The starting design is a 73-residue minibinder that lays two helices against a bacterial acyl carrier protein. Every structure and every effect on binding described here comes from computation, not measurement.

Target sequence: MDRNEIFEKVKKVFVEEFELDGNQIKKESHIFEELGLDSLDSVDLIVALEKEFNFKIDRAKDGPVITQIRTIEDILNYIESKKQSL

Starting binder sequence: SPPPTKAEVIEAIGIAFFYILHYIKDVLREEYAAAGLSEEASLAALQEAKEVLRGIRRREEQEVIEAYGEEEQ

Here is the predicted structure of the unmutated complex.
């Protein structure tokens, strides 16, 4: 699955889960400051991403990386890393 | 070392609540599965926990805002 396919699926998650306008979502978009999510919405996002990409996030292992995610591009990088470790 | 800014403290609060809620999600999933209850039930319980935590976080953030006042940029 290439990066553009990952991006379109991530955009779908944001549109459907948080009722955002797909036009607002760019790779450089800041999730909290620009897209309006808060720290507790990030758990809902994680649940939706687990379903979309069919993987499970390991809080103990992945928690530090996840707390440093700030942009859509950071999400893409994270998903690529999870797909490769399969 | 210099004290943290208002923005840094609010960010740290957000990170703490992220870890707390994520931990609760894992516990609920495990406990509900062990009890033979559905994943959907565990997620519903998680939404209840999320709302409680949202209120607490807002109170903590408000206390930070008041402590720093209007002097932050």
């Amino acid at each position: 699955m290439d990066r553009n396919e990952i991006f379109e699926k991530v955009k779908k998650v944001f549109v459907e889960e948080f009722e955002l306008d797909g036009n607002q979502i760019k790779k450089e978009s800041h999730i909290f400051e620009e897209l309006g999510l808060d720290s507790l919405d990030s758990v809902d996002l994680i649940v939706a991403l687990e379903k979309e990409f069919n993987f499970k996030i390991d809080r103990a292992k992945d928690g530090p990386v996840i707390t440093q995610i700030r942009t859509i591009e950071d999400i893409l990088n994270y998903i690529e890393s999870k797909k490769q470790s399969l | 070392s210099p004290p943290p800014t208002k923005a840094e403290v609010i960010e740290a609060i957000g990170i703490a609540f992220f870890y707390i809620l994520h931990y609760i999600k894992d516990v609920l999933r495990e406990e509900y599965a062990a009890a033979g209850l559905s994943e959907e039930a565990s997620l519903a319980a998680l939404q209840e926990a999320k709302e409680v935590l949202r209120g607490i976080r807002r109170r903590e953030e408000q206390e930070v805002i008041e402590a720093y006042g209007e002097e932050e940029q």

Residues belong to the binder unless marked as the target's. On helix 1, F18 rests against target S42, V43, I46, I66 and T67, while E11, D26 and R29 form salt bridges with target R70, R59 and E50, respectively. On helix 2, K50, R54 and R57 surround target L40 and pair with the acidic patch of target D38, D41 and D44. This design is the first reference, against which substitutions are judged.

The first design combines G14S and R57N and is predicted to be harmful. R57 had paired with target D38 and hydrogen-bonded to target S39. Asparagine is shorter and uncharged, and serine may crowd the spot where G14 grazes target S39. No reliable bound structure emerges to support either explanation.

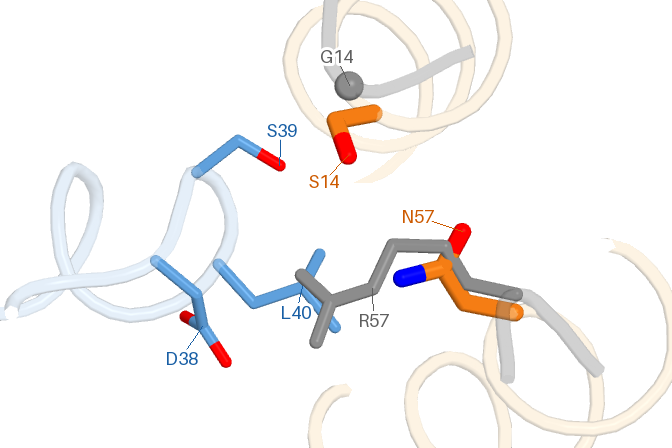
R57N and G14S near target D38, S39 and L40, with old side chains in gray, new ones in orange and target residues in blue. Only one of the repeated predictions is pictured each time, with dashes for its possible hydrogen bonds; the description keeps to bonds found in a majority of the models.

Together, D26Q and Q47A are predicted to be harmless. The salt bridge to target R59 and the hydrogen bond to target D44 both disappear, suggesting that neither is essential here. With nothing gained overall, the reference stays.

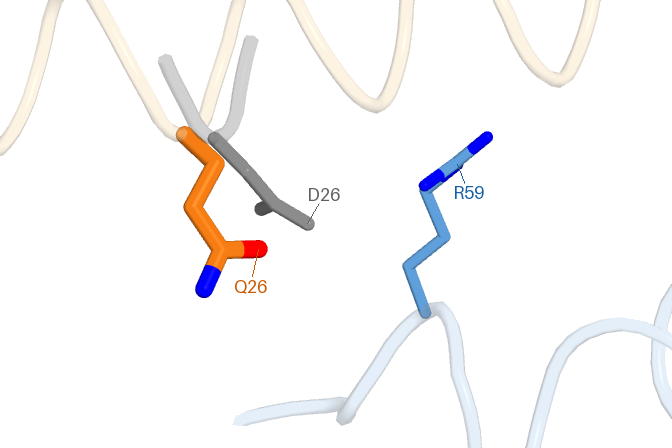
D26Q beside target R59.

G14L, L46M and K50R are predicted to be harmful as a set. Leucine adds bulk close to target S39, and arginine may fit less well than lysine between target D41 and D44. The binder's placement becomes uncertain, so the cause remains open.

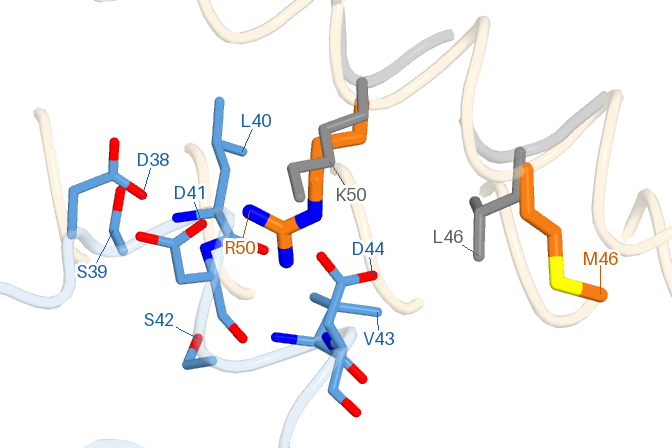
K50R and L46M, overlaid on the reference pose, near target L40, D41, V43 and D44.

Pairing Y23K with L53K is predicted to be harmful. Y23 had leaned on target R59, and L53 had brushed target L40. The new complex cannot be modelled with confidence, but lysines would plausibly be unwelcome beside a positive charge and a hydrocarbon side chain.

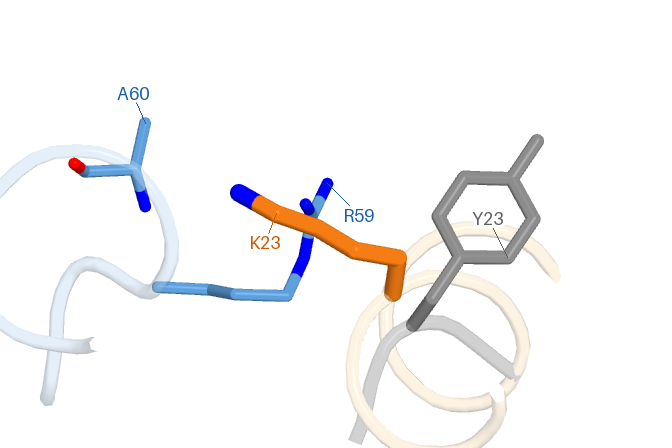
Y23K, overlaid on the reference pose, near target R59 and A60.

On its own, V9T is predicted to be neutral. Neither valine nor threonine makes lasting contact with the target, which probably explains the indifference. The substitution is not kept.

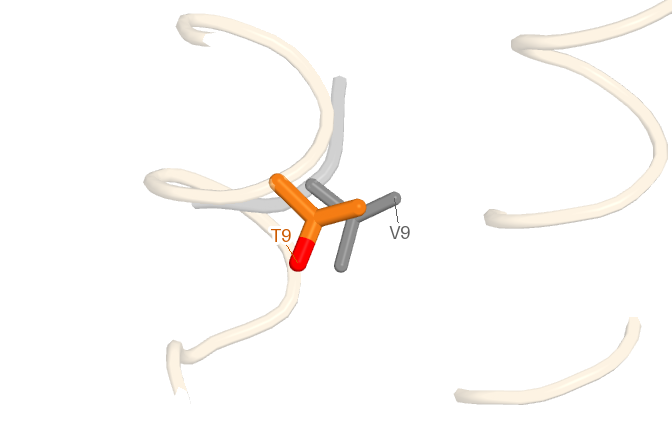
V9T, with no target residue near enough to draw.

A design carrying F17L, F18W and R54E is predicted to be harmful. R54 had paired with target D38 and D41, which glutamate should repel, and tryptophan may be too large for the site F18 occupied. F17 had only skimmed target L40. Without a dependable pose, these effects remain conjecture.

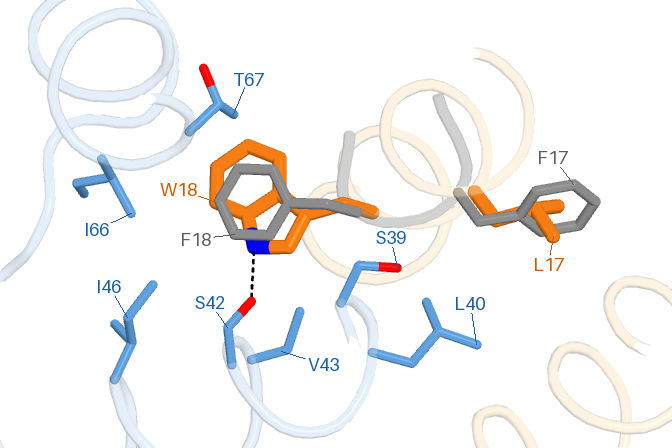
F18W and F17L near target L40, S42, V43, I46, I66 and T67.

L46I with R57L is predicted to be harmless. I46 settles against target V43, L57 keeps contact with target L40, and H22 gains a hydrogen bond to target S42. These contacts may offset the loss of arginine's bonds to target D38 and S39. The reference is unchanged.

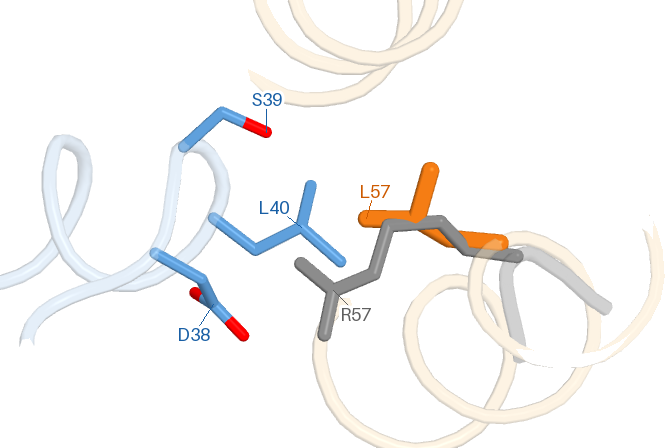
R57L beside target D38, S39 and L40.

A design with E11Y, H22D and L53Y is predicted to be harmful. Tyrosine cannot keep the salt bridge that E11 made with target R70, and at position 53 it adds bulk near target L40. H22 had rested on target I46 and R59, and a short, charged aspartate may suit the nonpolar part of that site poorly. The modelled binding mode is too uncertain to distinguish these possibilities.

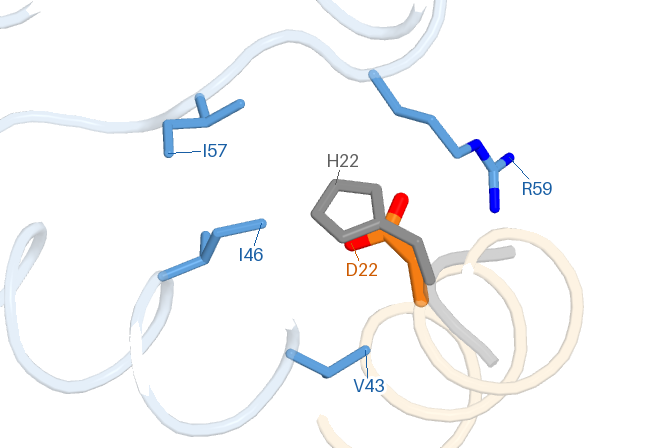
H22D near target V43, I46, I57 and R59.

The combination of F18L, S42A and L53V is predicted to be helpful. L18 covers less surface than phenylalanine did, touching target L40 and T67, while V53 sits more firmly on target L40 than leucine did. Binder position 42 makes no steady contact either way. Elsewhere, H22 hydrogen-bonds to target S42 and L46 meets target V43, so the smaller side chains may let the helices seat better. No single substitution can be credited, and all three enter the new reference.

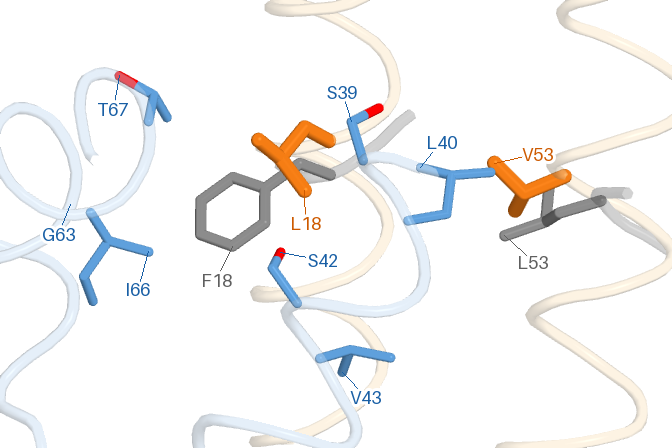
F18L and L53V near target L40, S42, V43, I66 and T67.

Made alone, H22W is predicted to be very helpful. Histidine had touched target V43 and I46 and hydrogen-bonded to target S42. Tryptophan instead spreads across target I46, I57, R59, G63 and I66, and its broad ring probably fills this largely nonpolar site better. Y19 also gains contact with target R59 and a hydrogen bond to the backbone of target G63, although L18 and L46 lose some packing. This design becomes the reference.

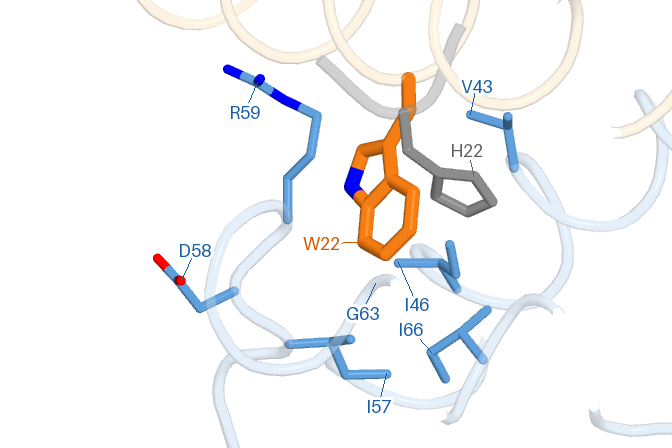
H22W near target I46, I57, R59, G63 and I66.

Introducing F17M and L18W is predicted to be very harmful. M17, like F17, only grazes target L40. W18 hydrogen-bonds to target S42 and presses on target G63, I66 and T67, but E11 loses its salt bridge to target R70, and Y19 its hydrogen bond to target G63. A second large ring beside W22 may win local contacts at the cost of shifting the helix.

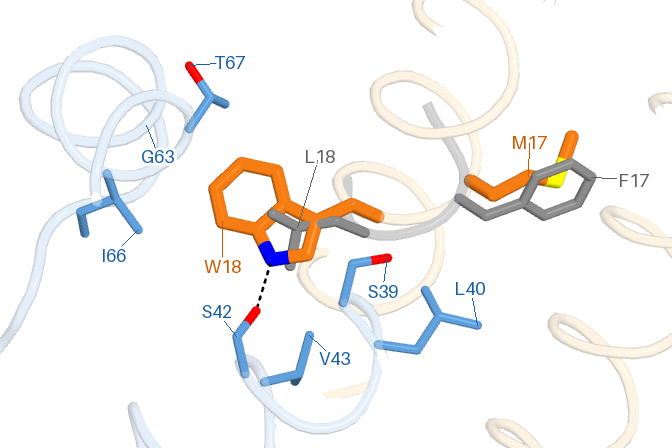
L18W and F17M near target L40, S42, G63, I66 and T67.

Taken together, D26N, R29E and R57L are predicted to be strongly harmful. Their positions lose salt bridges to target R59, E50 and D38, and E29 now faces the like charge of target E50. A new bridge from K25 to that glutamate does not compensate. Since removing the charge at 26 or 57 was tolerated earlier, the reversal at 29 is the likeliest cause, though the losses may also add up.

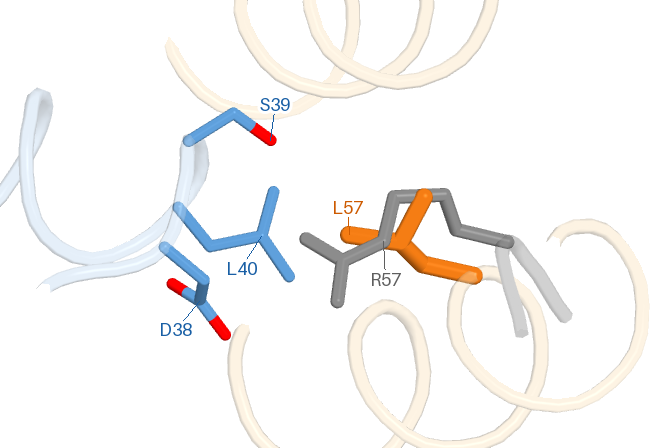
R57L near target D38, S39 and L40.

The pair K25L and K50H is predicted to be harmful. L25 preserves the packing against target V43 and V47, whereas H50 retains contact with target L40 but loses the salt bridges to target D41 and D44. This points to histidine being too short and too weakly charged for the acidic patch.

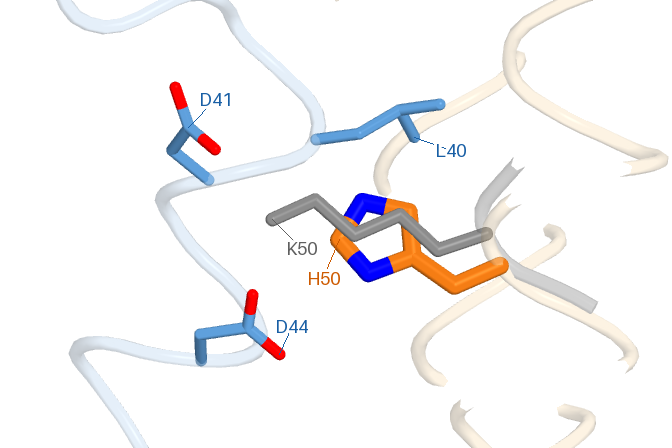
K50H beside target L40, D41 and D44.

Combining F17L, K25R and K50R is predicted to be very harmful. L17 still only skims target L40, and R25 adds a salt bridge to target E50. R50 keeps the bridges to target D41 and D44 but loses lysine's close packing, while Q47 loses its hydrogen bond to target D44. Shape may therefore matter at position 50, although the contacts do not fully explain so large a setback.

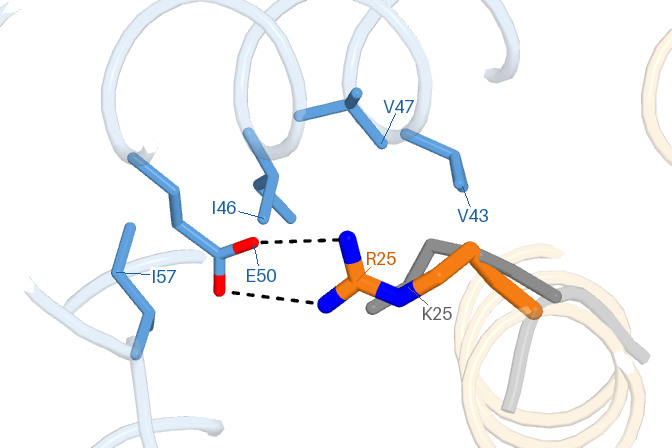
K25R near target V43, V47 and E50.

W22K with K50T is predicted to be strongly harmful. Lysine replaces the ring that lay against target I46, I57 and I66 and brings positive charge near target R59, while threonine cannot form salt bridges with target D41 and D44. No trustworthy pose results, plausibly because both helices lose an anchor.

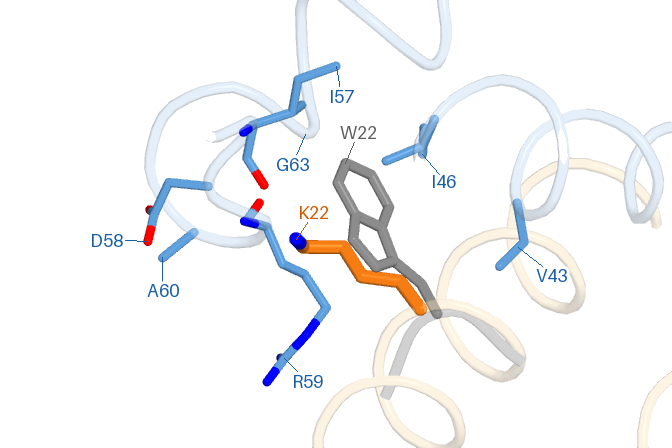
W22K, overlaid on the reference pose, near target I46, I57, R59 and G63.

The design with V53L and R57M is predicted to be helpful. L53, the starting residue restored, only brushes target L40, but M57 lies against target D38 and L40. Arginine's bonds to target D38 and S39 are lost, and neighboring R58 takes over the salt bridge. The binder thus appears to gain nonpolar packing while keeping its charge pairing. Both substitutions are kept.

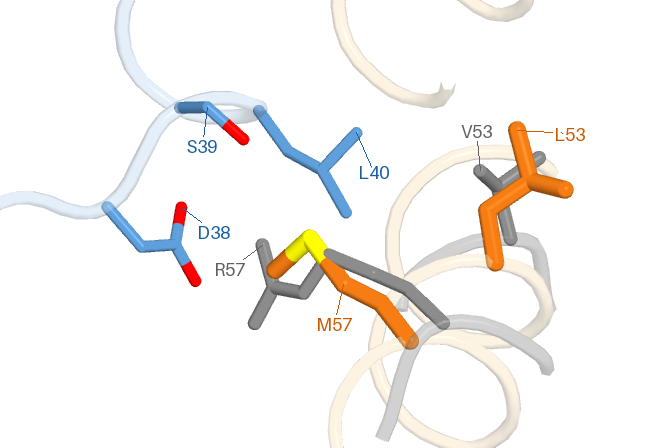
R57M and V53L near target D38, S39 and L40.

The design carrying M57 is the best overall. It differs from the start by F18L, H22W, S42A and R57M, has a confidently modelled interface, and is predicted to be a large improvement.

Final binder sequence: SPPPTKAEVIEAIGIAFLYILWYIKDVLREEYAAAGLSEEAALAALQEAKEVLRGIMRREEQEVIEAYGEEEQ

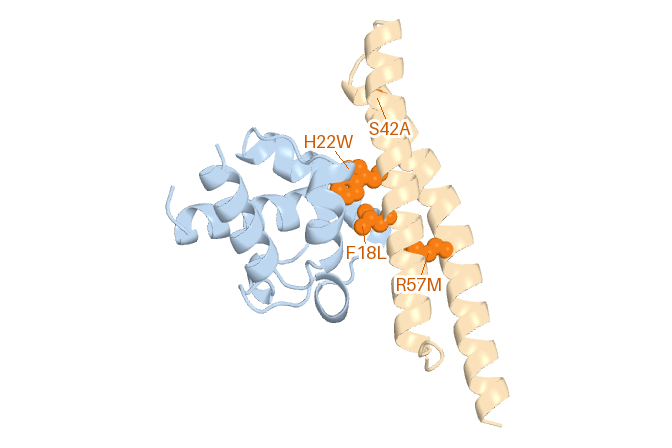
The whole final complex, with the target in pale blue, the binder in pale orange and the side chains that differ from the start as orange spheres.

Against this target, the predictions favor a large aromatic side chain at position 22, lying across target I46, I57, R59, G63 and I66. H22W is the only gain traced to a single substitution. I15, Y19, L21 and Y23 extend the packing around it, and position 18 seems best served by a moderate side chain such as leucine. E11, D26 and R29 flank this surface with charges complementary to the target's.

On helix 2, the predictions favor lysine at 50 and arginines at 54 and 58 facing target D38, D41 and D44, with aliphatic residues at 53 and methionine at 57 near target L40. They disfavor tryptophan at 18, lysine at 22 or 23, acidic residues at 22, 29 or 54, added bulk at G14, and every tested replacement of K50. These cautions come from designs with several substitutions, so each is less certain than the preference for W22.